The target is a bacterial CMP/dCMP-type deaminase domain-containing protein.

Target sequence: MQEKLFNRLMDVIEYDVAPLTHKRVAIGCKVFGAAVLRKDDLSLVLAETNMEAFSPLWHGEVYAIKQFWELQGHPDPKDCIFIATHQPCCMCASAIAWSGFPELFYLFGYENTSKDFHIPHDQKMIRELFHCTSPAEDSSYYTSRPIMGLCDTPEAAARFERIKNLYAELSAVYQAGEKKMVLS

Starting binder: QKLTNKEIVKKLLKAFEKRKEPYLKMPYVKEYAKEFEEFFKEFKKLFKSGDYQKAYEAFLKYVFN

Backbone model:
Amino acid sequence: MQEKLFNRLMDVIEYDVAPLTHKRVAIGCKVFGAAVLRKDDLSLVLAETNMEAFSPLWHGEVYAIKQFWELQGHPDPKDCIFIATHQPCCMCASAIAWSGFPELFYLFGYENTSKDFHIPHDQKMIRELFHCTSPAEDSSYYTSRPIMGLCDTPEAAARFERIKNLYAELSAVYQAGEKKMVLS
Amino acid sequence: QKLTNKEIVKKLLKAFEKRKEPYLKMPYVKEYAKEFEEFFKEFKKLFKSGDYQKAYEAFLKYVFN
């Protein structure tokens, strides 16, 4: 069960989310992607990534939620799993909870990737507005869990390292030019 | 202050030129580098000919598809 879920979540990140991110880093969008799966069969509802060139609100998670509600025939959020490549910031965590998604899985946590992806204003914002260092893992709204907690094998660790290297490359592309380019 | 299509595609061209080198050197996503090269070649051609509307449309097709 947990190994099957692990492999599916990693496949979605590597094969459905990352392809979108590589296109958008070319215009200076960040590398924080998201996806929504149906809980019963783990089929993909949608995958998205940052689109802040068109709005500062379009973090990958919030943009995915926007696209989800615009999708004709979307499932009820309570029957879905929400995936984030990076542990959500305070804005995105609130949007996930508000939208009614009961489960969140993320690949890169604050402590695991904070140095490489630096979101200093988010950590300051979380402390000042919410008086905490990160969103809660457990609440009446949803559970938030690291994907790496699902499978503790050498193969899982090796896959994590390959995907981490992929995201380091994408981040290097993002860092190579001007950030926060606005097209609208 | 609404940007014109020419102003937008000039900004995009600058962004792509700054990122072209590290983008084409990504060993883990080589197929994506080919897709970017094909898009960027067409984008530059349209920009050089002054077809700014078409250049912007090519960009939108690339980033949303």

Every structure here is computed rather than measured, and each verdict on binding comes from a prediction of the interface.

## Step 1: position 59

We begin with tyrosine in place of Phe59, which is predicted to impair binding severely. From the binder's third helix, the phenylalanine rests on the target's Ile27 and Leu183. The variant has no reliable docked structure, perhaps because a hydroxyl is costly in such greasy surroundings.

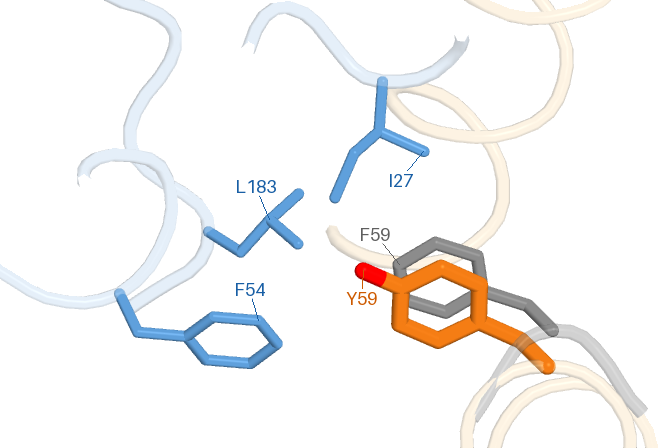
Tyrosine (orange) in place of Phe59 (gray), with target Ile27, Phe54 and Leu183 (blue). These views use one predicted model apiece and draw its polar contacts as dashes; the discussion ignores those that don't recur across predictions.

## Step 2: position 19

With tyrosine in place of Arg19, the prediction hardly moves. The arginine, in the first helix, hydrogen-bonds to the target backbone at Val25, Val173, Tyr174, Gly177 and Glu178. Tyrosine gives up those bonds but still lies against target Ala26, Val173 and Gly177, so its broad ring may compensate. We keep arginine.

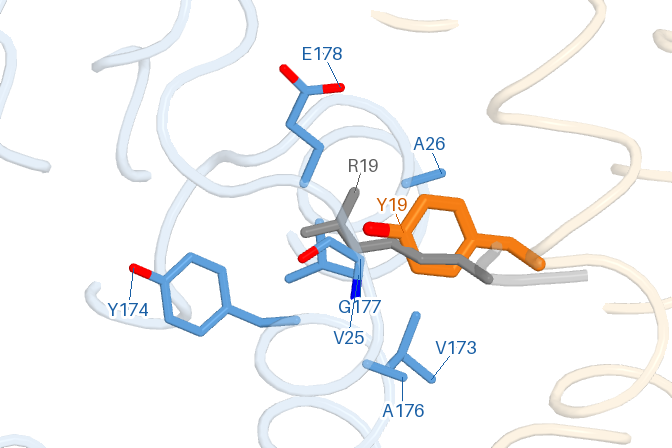
Tyrosine in place of Arg19, near target Ala26, Val173 and Gly177.

## Step 3: positions 11, 19, 28, 62

Arginine in place of Lys11, leucine in place of Arg19, arginine in place of Tyr28 and methionine in place of Tyr62 come out far behind in the prediction. No convincing complex emerges. Leucine cannot make Arg19's side-chain hydrogen bonds, but the other original residues touch the target too, so we cannot assign blame.

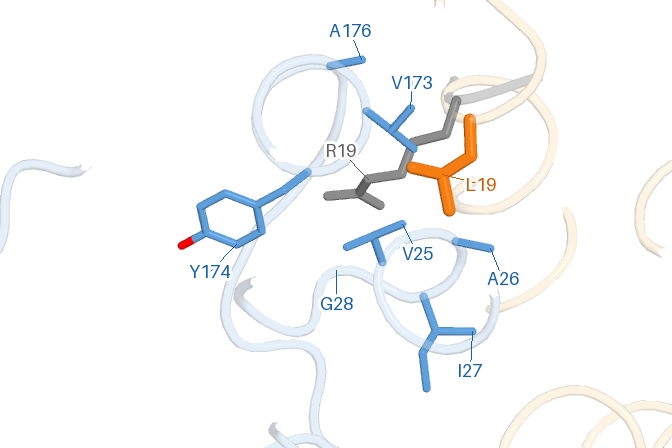
Leucine in place of Arg19, overlaid on the earlier pose near target Val25, Ala26 and Val173.

## Step 4: positions 15, 19, 36, 62

Now take glycine in place of Ala15, asparagine in place of Arg19, leucine in place of Phe36 and glycine in place of Tyr62. This binder is much less likely to bind, by the model, and its placement is uncertain. Glycines may loosen the helices that meet target Met181 and Lys23, while asparagine lacks arginine's reach.

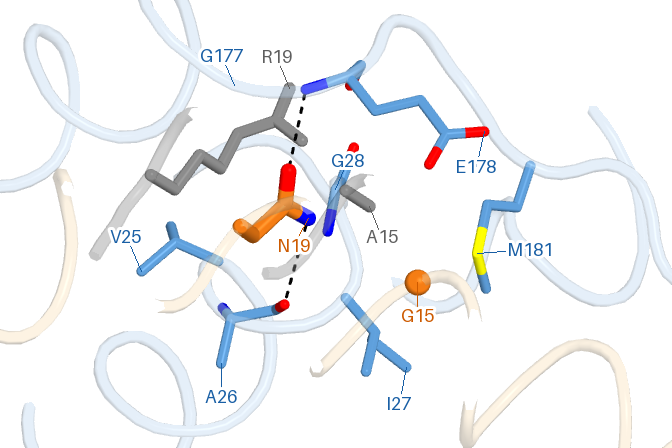
Asparagine in place of Arg19 and glycine in place of Ala15, near target Ala26, Gly177 and Met181.

## Step 5: positions 12, 15, 19, 62

With proline in place of Leu12, isoleucine in place of Ala15, histidine in place of Arg19 and glutamate in place of Tyr62, the modelled interaction gets far weaker. No pose is trustworthy. Leu12 normally covers target Ile27 and Leu183, and proline could kink its helix, although this step isolates no single mutation.

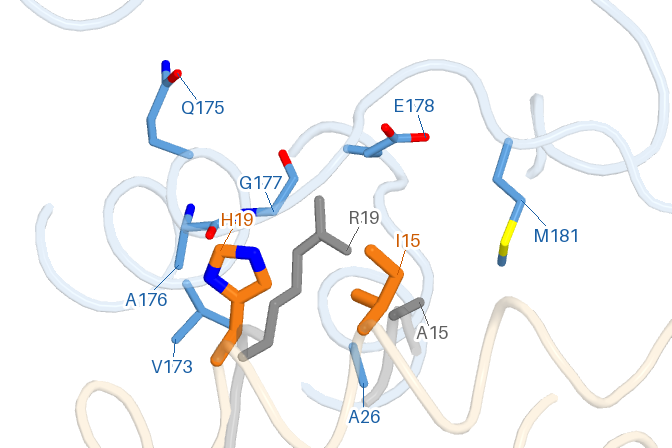
Histidine in place of Arg19 and isoleucine in place of Ala15, overlaid on the earlier pose near target Gly177 and Met181.

## Step 6: position 11

Glutamine in place of Lys11 comes out behind in the prediction. Lysine's long hydrocarbon stem leans on target Met181, whereas glutamine only grazes Val182. Farther away, the binder's Tyr28 loses its hydrogen bonds. A shorter, polar side chain may suit this nonpolar edge less well.

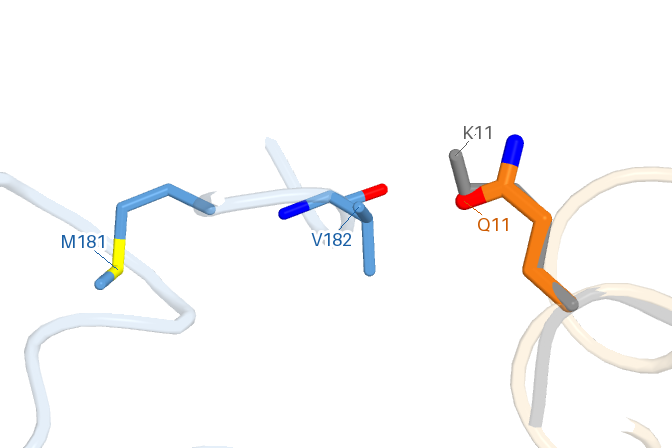
Glutamine in place of Lys11, beside target Met181 and Val182.

## Step 7: position 19

Proline in place of Arg19 leaves the binder far less likely to bind, by the model, with no dependable pose. Lost hydrogen bonds cannot be the whole story, since tyrosine is tolerated. Proline probably also sacrifices packing and distorts the helix.

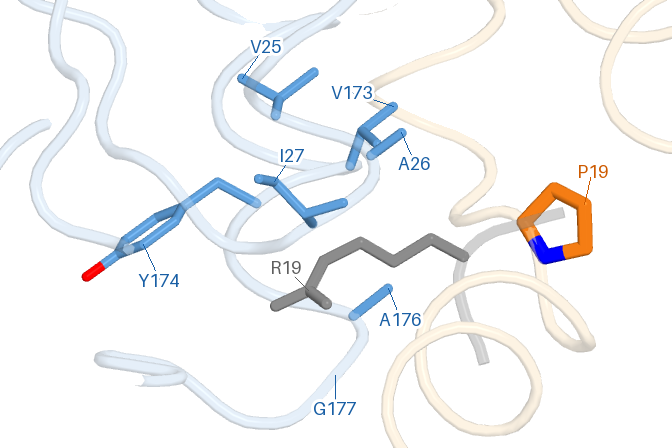
Proline in place of Arg19, overlaid on the earlier pose near target Ala26, Val173 and Gly177.

## Step 8: position 28

Serine in place of Tyr28 leaves predicted binding about the same. This loop tyrosine packs against and hydrogen-bonds to target Asn165 and Glu169. Serine manages just a hydrogen bond to Glu169, suggesting the ring is dispensable. The parent sequence stays.

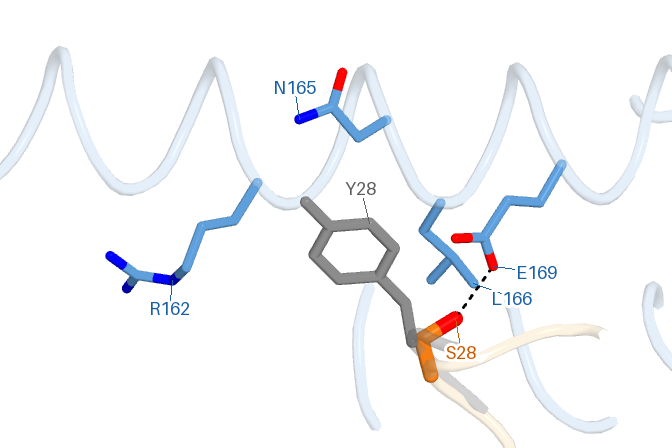
Serine in place of Tyr28, near target Asn165 and Glu169.

## Step 9: position 56

Leucine in place of Tyr56 comes out level in the prediction. The tyrosine, in the third helix, only brushes target Phe54, and leucine makes no lasting contact. There seems little to lose here, and we do not adopt the mutation.

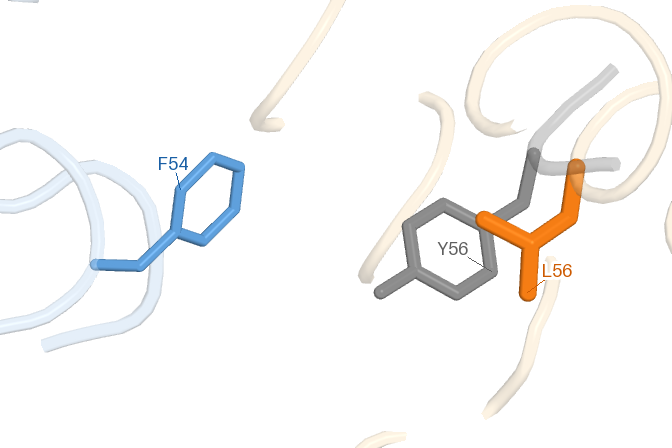
Leucine in place of Tyr56, near target Phe54.

## Step 10: position 15

Tyrosine in place of Ala15 is predicted to impair binding. Alanine touches target Met181; tyrosine adds packing and hydrogen bonds to the backbone of target Val25 and Ala26. But the binder's Leu12 and Phe16 both lose target Ile27. The bulky ring seems to gain contacts at its neighbours' expense.

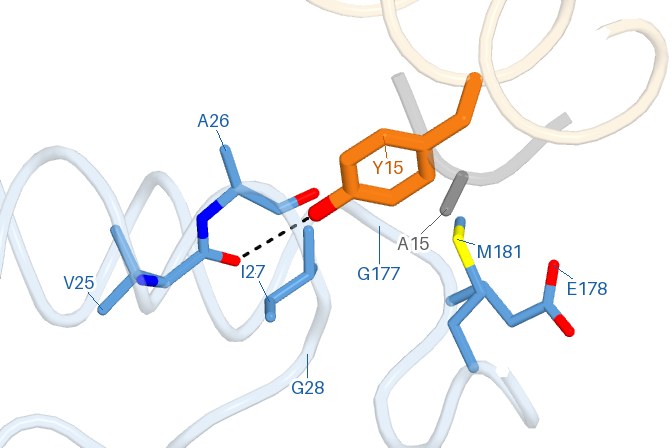
Tyrosine in place of Ala15, near target Val25, Ala26 and Met181.

## Step 11: position 16

Put leucine in place of Phe16, and the modelled interaction gets weaker. Phenylalanine spans target Ala26 and Ile27 from the first helix, while leucine reaches only Ala26. Leaving that hydrophobic patch partly uncovered may explain the loss.

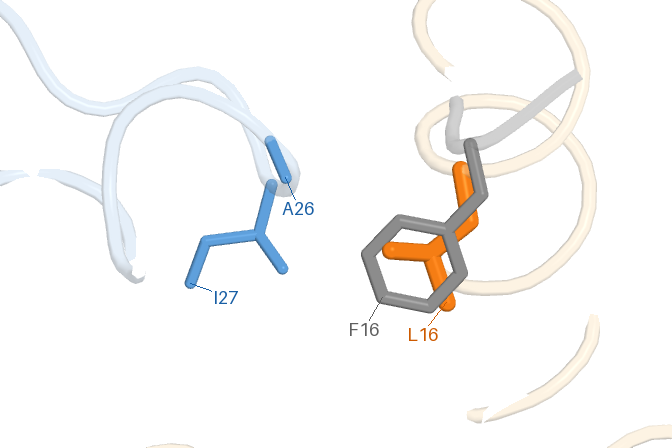
Leucine in place of Phe16, beside target Ala26 and Ile27.

## Step 12: position 27

Glutamate in place of Pro27 comes out far ahead in the prediction and gives us a new parent sequence. The loop proline sits against target Glu169, yet the glutamate has no stable contact, so direct interactions do not explain the gain. Removing proline may let the loop resettle: the binder's Tyr28 trades target Asn165 for His22.

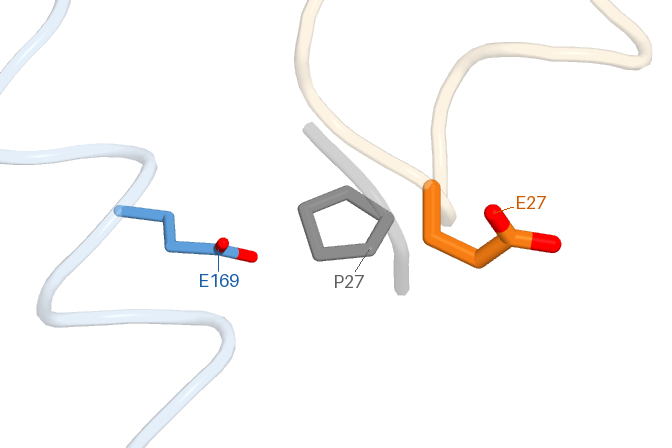
Glutamate in place of Pro27, near target Glu169.

## Step 13: position 11

Leucine in place of Lys11 makes no real difference to predicted binding. Lysine now rests on target Leu183, while leucine skims Met181 and Val182. In this background the charge appears unnecessary, and leucine's nonpolar character may serve where glutamine's amide did not. Lysine stays.

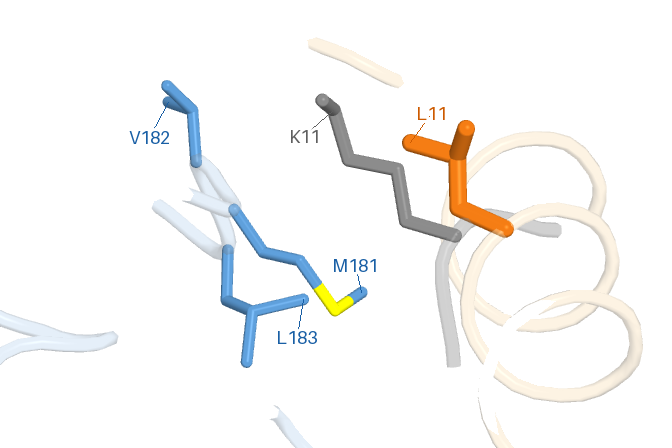
Leucine in place of Lys11, near target Met181, Val182 and Leu183.

## Step 14: positions 3, 16, 18, 62

Phenylalanine in place of Leu3, methionine in place of Phe16, leucine in place of Lys18 and glutamate in place of Tyr62 are together predicted to impair binding. Position 3 lets go of target Leu183, position 16 keeps Ile27 but loses Ala26, and position 62 nearly leaves Lys23. Position 18 still meets target Gly177. Any of these losses could matter.

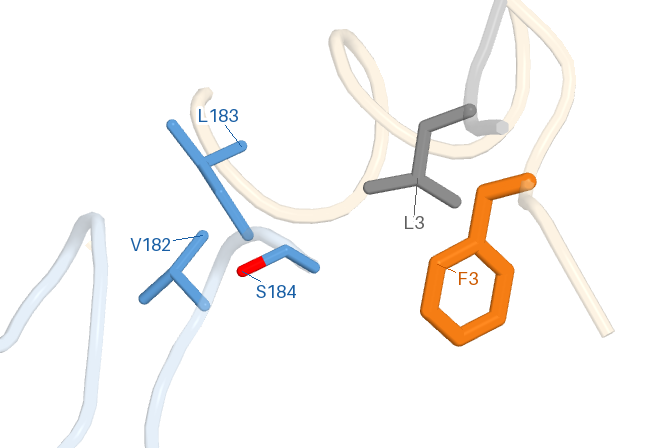
Phenylalanine in place of Leu3, near target Val182, Leu183 and Ser184.

## Step 15: positions 18, 26, 32, 56

With glutamine in place of Lys18, valine in place of Met26, serine in place of Tyr32 and isoleucine in place of Tyr56, the binder is less likely to bind, by the model. Glutamine gains a hydrogen bond to the backbone of target Glu178, and valine swaps target Glu169 for His22. Serine and isoleucine make no firm contact. Losing the second helix's Tyr32 ring against target His22 is one plausible cost.

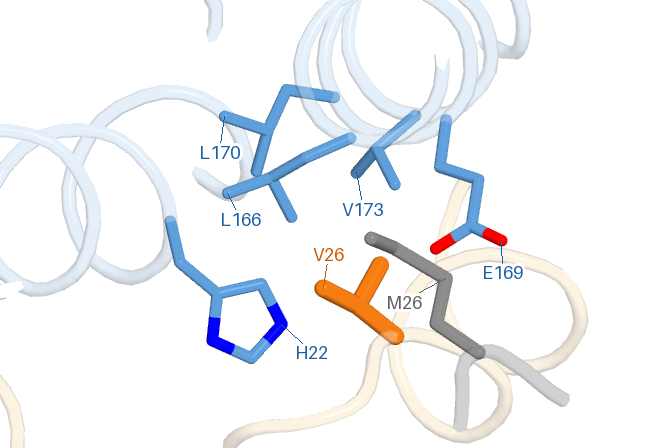
Valine in place of Met26, near target His22, Glu169 and Leu170.

## Step 16: positions 19, 22, 35, 65

Histidine in place of Arg19, isoleucine in place of Pro22, glutamine in place of Glu35 and glutamine in place of Asn65 come out behind in the prediction. Histidine turns to target His22, abandoning arginine's backbone bonds, and Glu35's salt bridge to target Lys23 disappears. Isoleucine's added packing on target Val173 and Ala176 apparently cannot make up for this. Position 65 stays marginal.

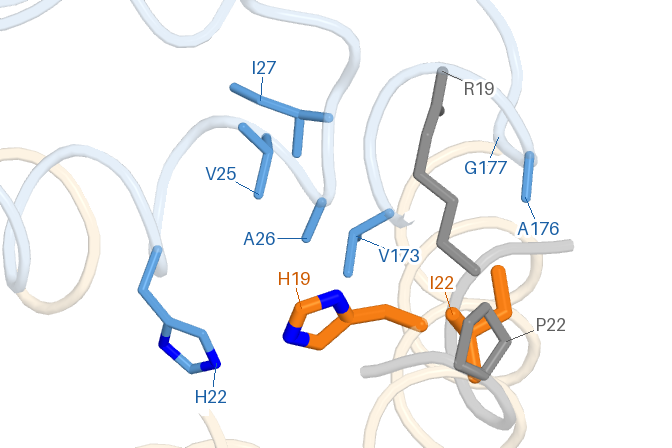
Histidine in place of Arg19 and isoleucine in place of Pro22, near target His22, Val173 and Ala176.

## Step 17: positions 16, 18, 22, 64

With methionine in place of Phe16, glutamine in place of Lys18, alanine in place of Pro22 and methionine in place of Phe64, the modelled interaction gets stronger, and all four mutations are kept. Met16 covers both target Ala26 and Ile27, Gln18 bonds to the Glu178 backbone, and Ala22 settles onto Val173, which proline only grazed. Met64 holds target Met51 but loses Arg24 and Phe54. Met16 and Gln18 each appear in an earlier unfavorable combination, so the credit belongs to the set.

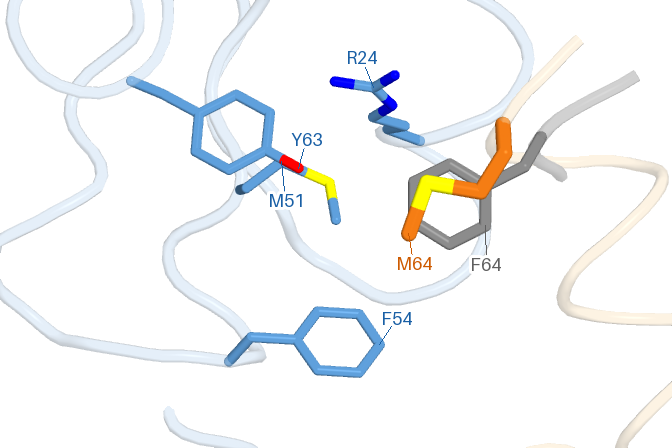
Methionine in place of Phe64, near target Arg24, Met51 and Phe54.

## The resulting binder

The best design combines Glu27 with those four mutations and comes out far ahead of the start in the prediction.

Its sequence is: QKLTNKEIVKKLLKAMEQRKEAYLKMEYVKEYAKEFEEFFKEFKKLFKSGDYQKAYEAFLKYVMN

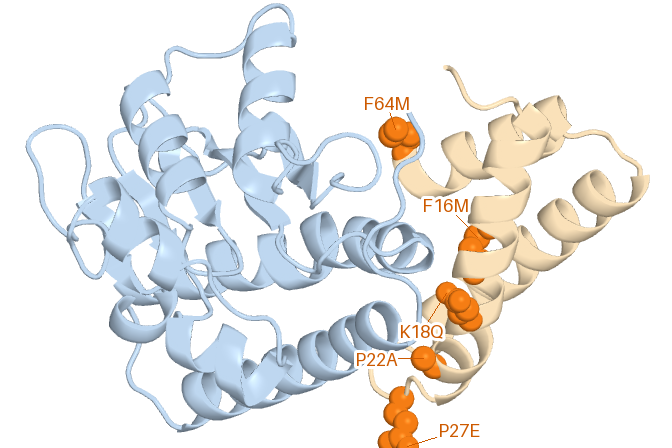
The final complex, with the target pale blue, the binder pale orange and the changed side chains as orange spheres.

So what does this target want? The predictions favor hydrophobic cover for its Ala26, Ile27 and Leu183, supplied by the binder's Leu3, Leu12, Phe59 and a phenylalanine or methionine at 16, with a small residue at 15. Binder position 19 needs size: arginine to bond with the target backbone, or tyrosine to pack there.

Around that core, the binder's Gln18 bonds to target Glu178, Ala22 and Tyr23 meet Val173, Tyr32 meets His22, and Tyr62 meets Lys23, though none is tested alone. At binder position 27, the model much prefers glutamate to proline, even with target Glu169's like charge nearby. Positions 28 and 56 tolerate smaller side chains.

The predictions argue against tyrosine at 15 or 59, leucine at 16, glutamine at 11 and proline at 19.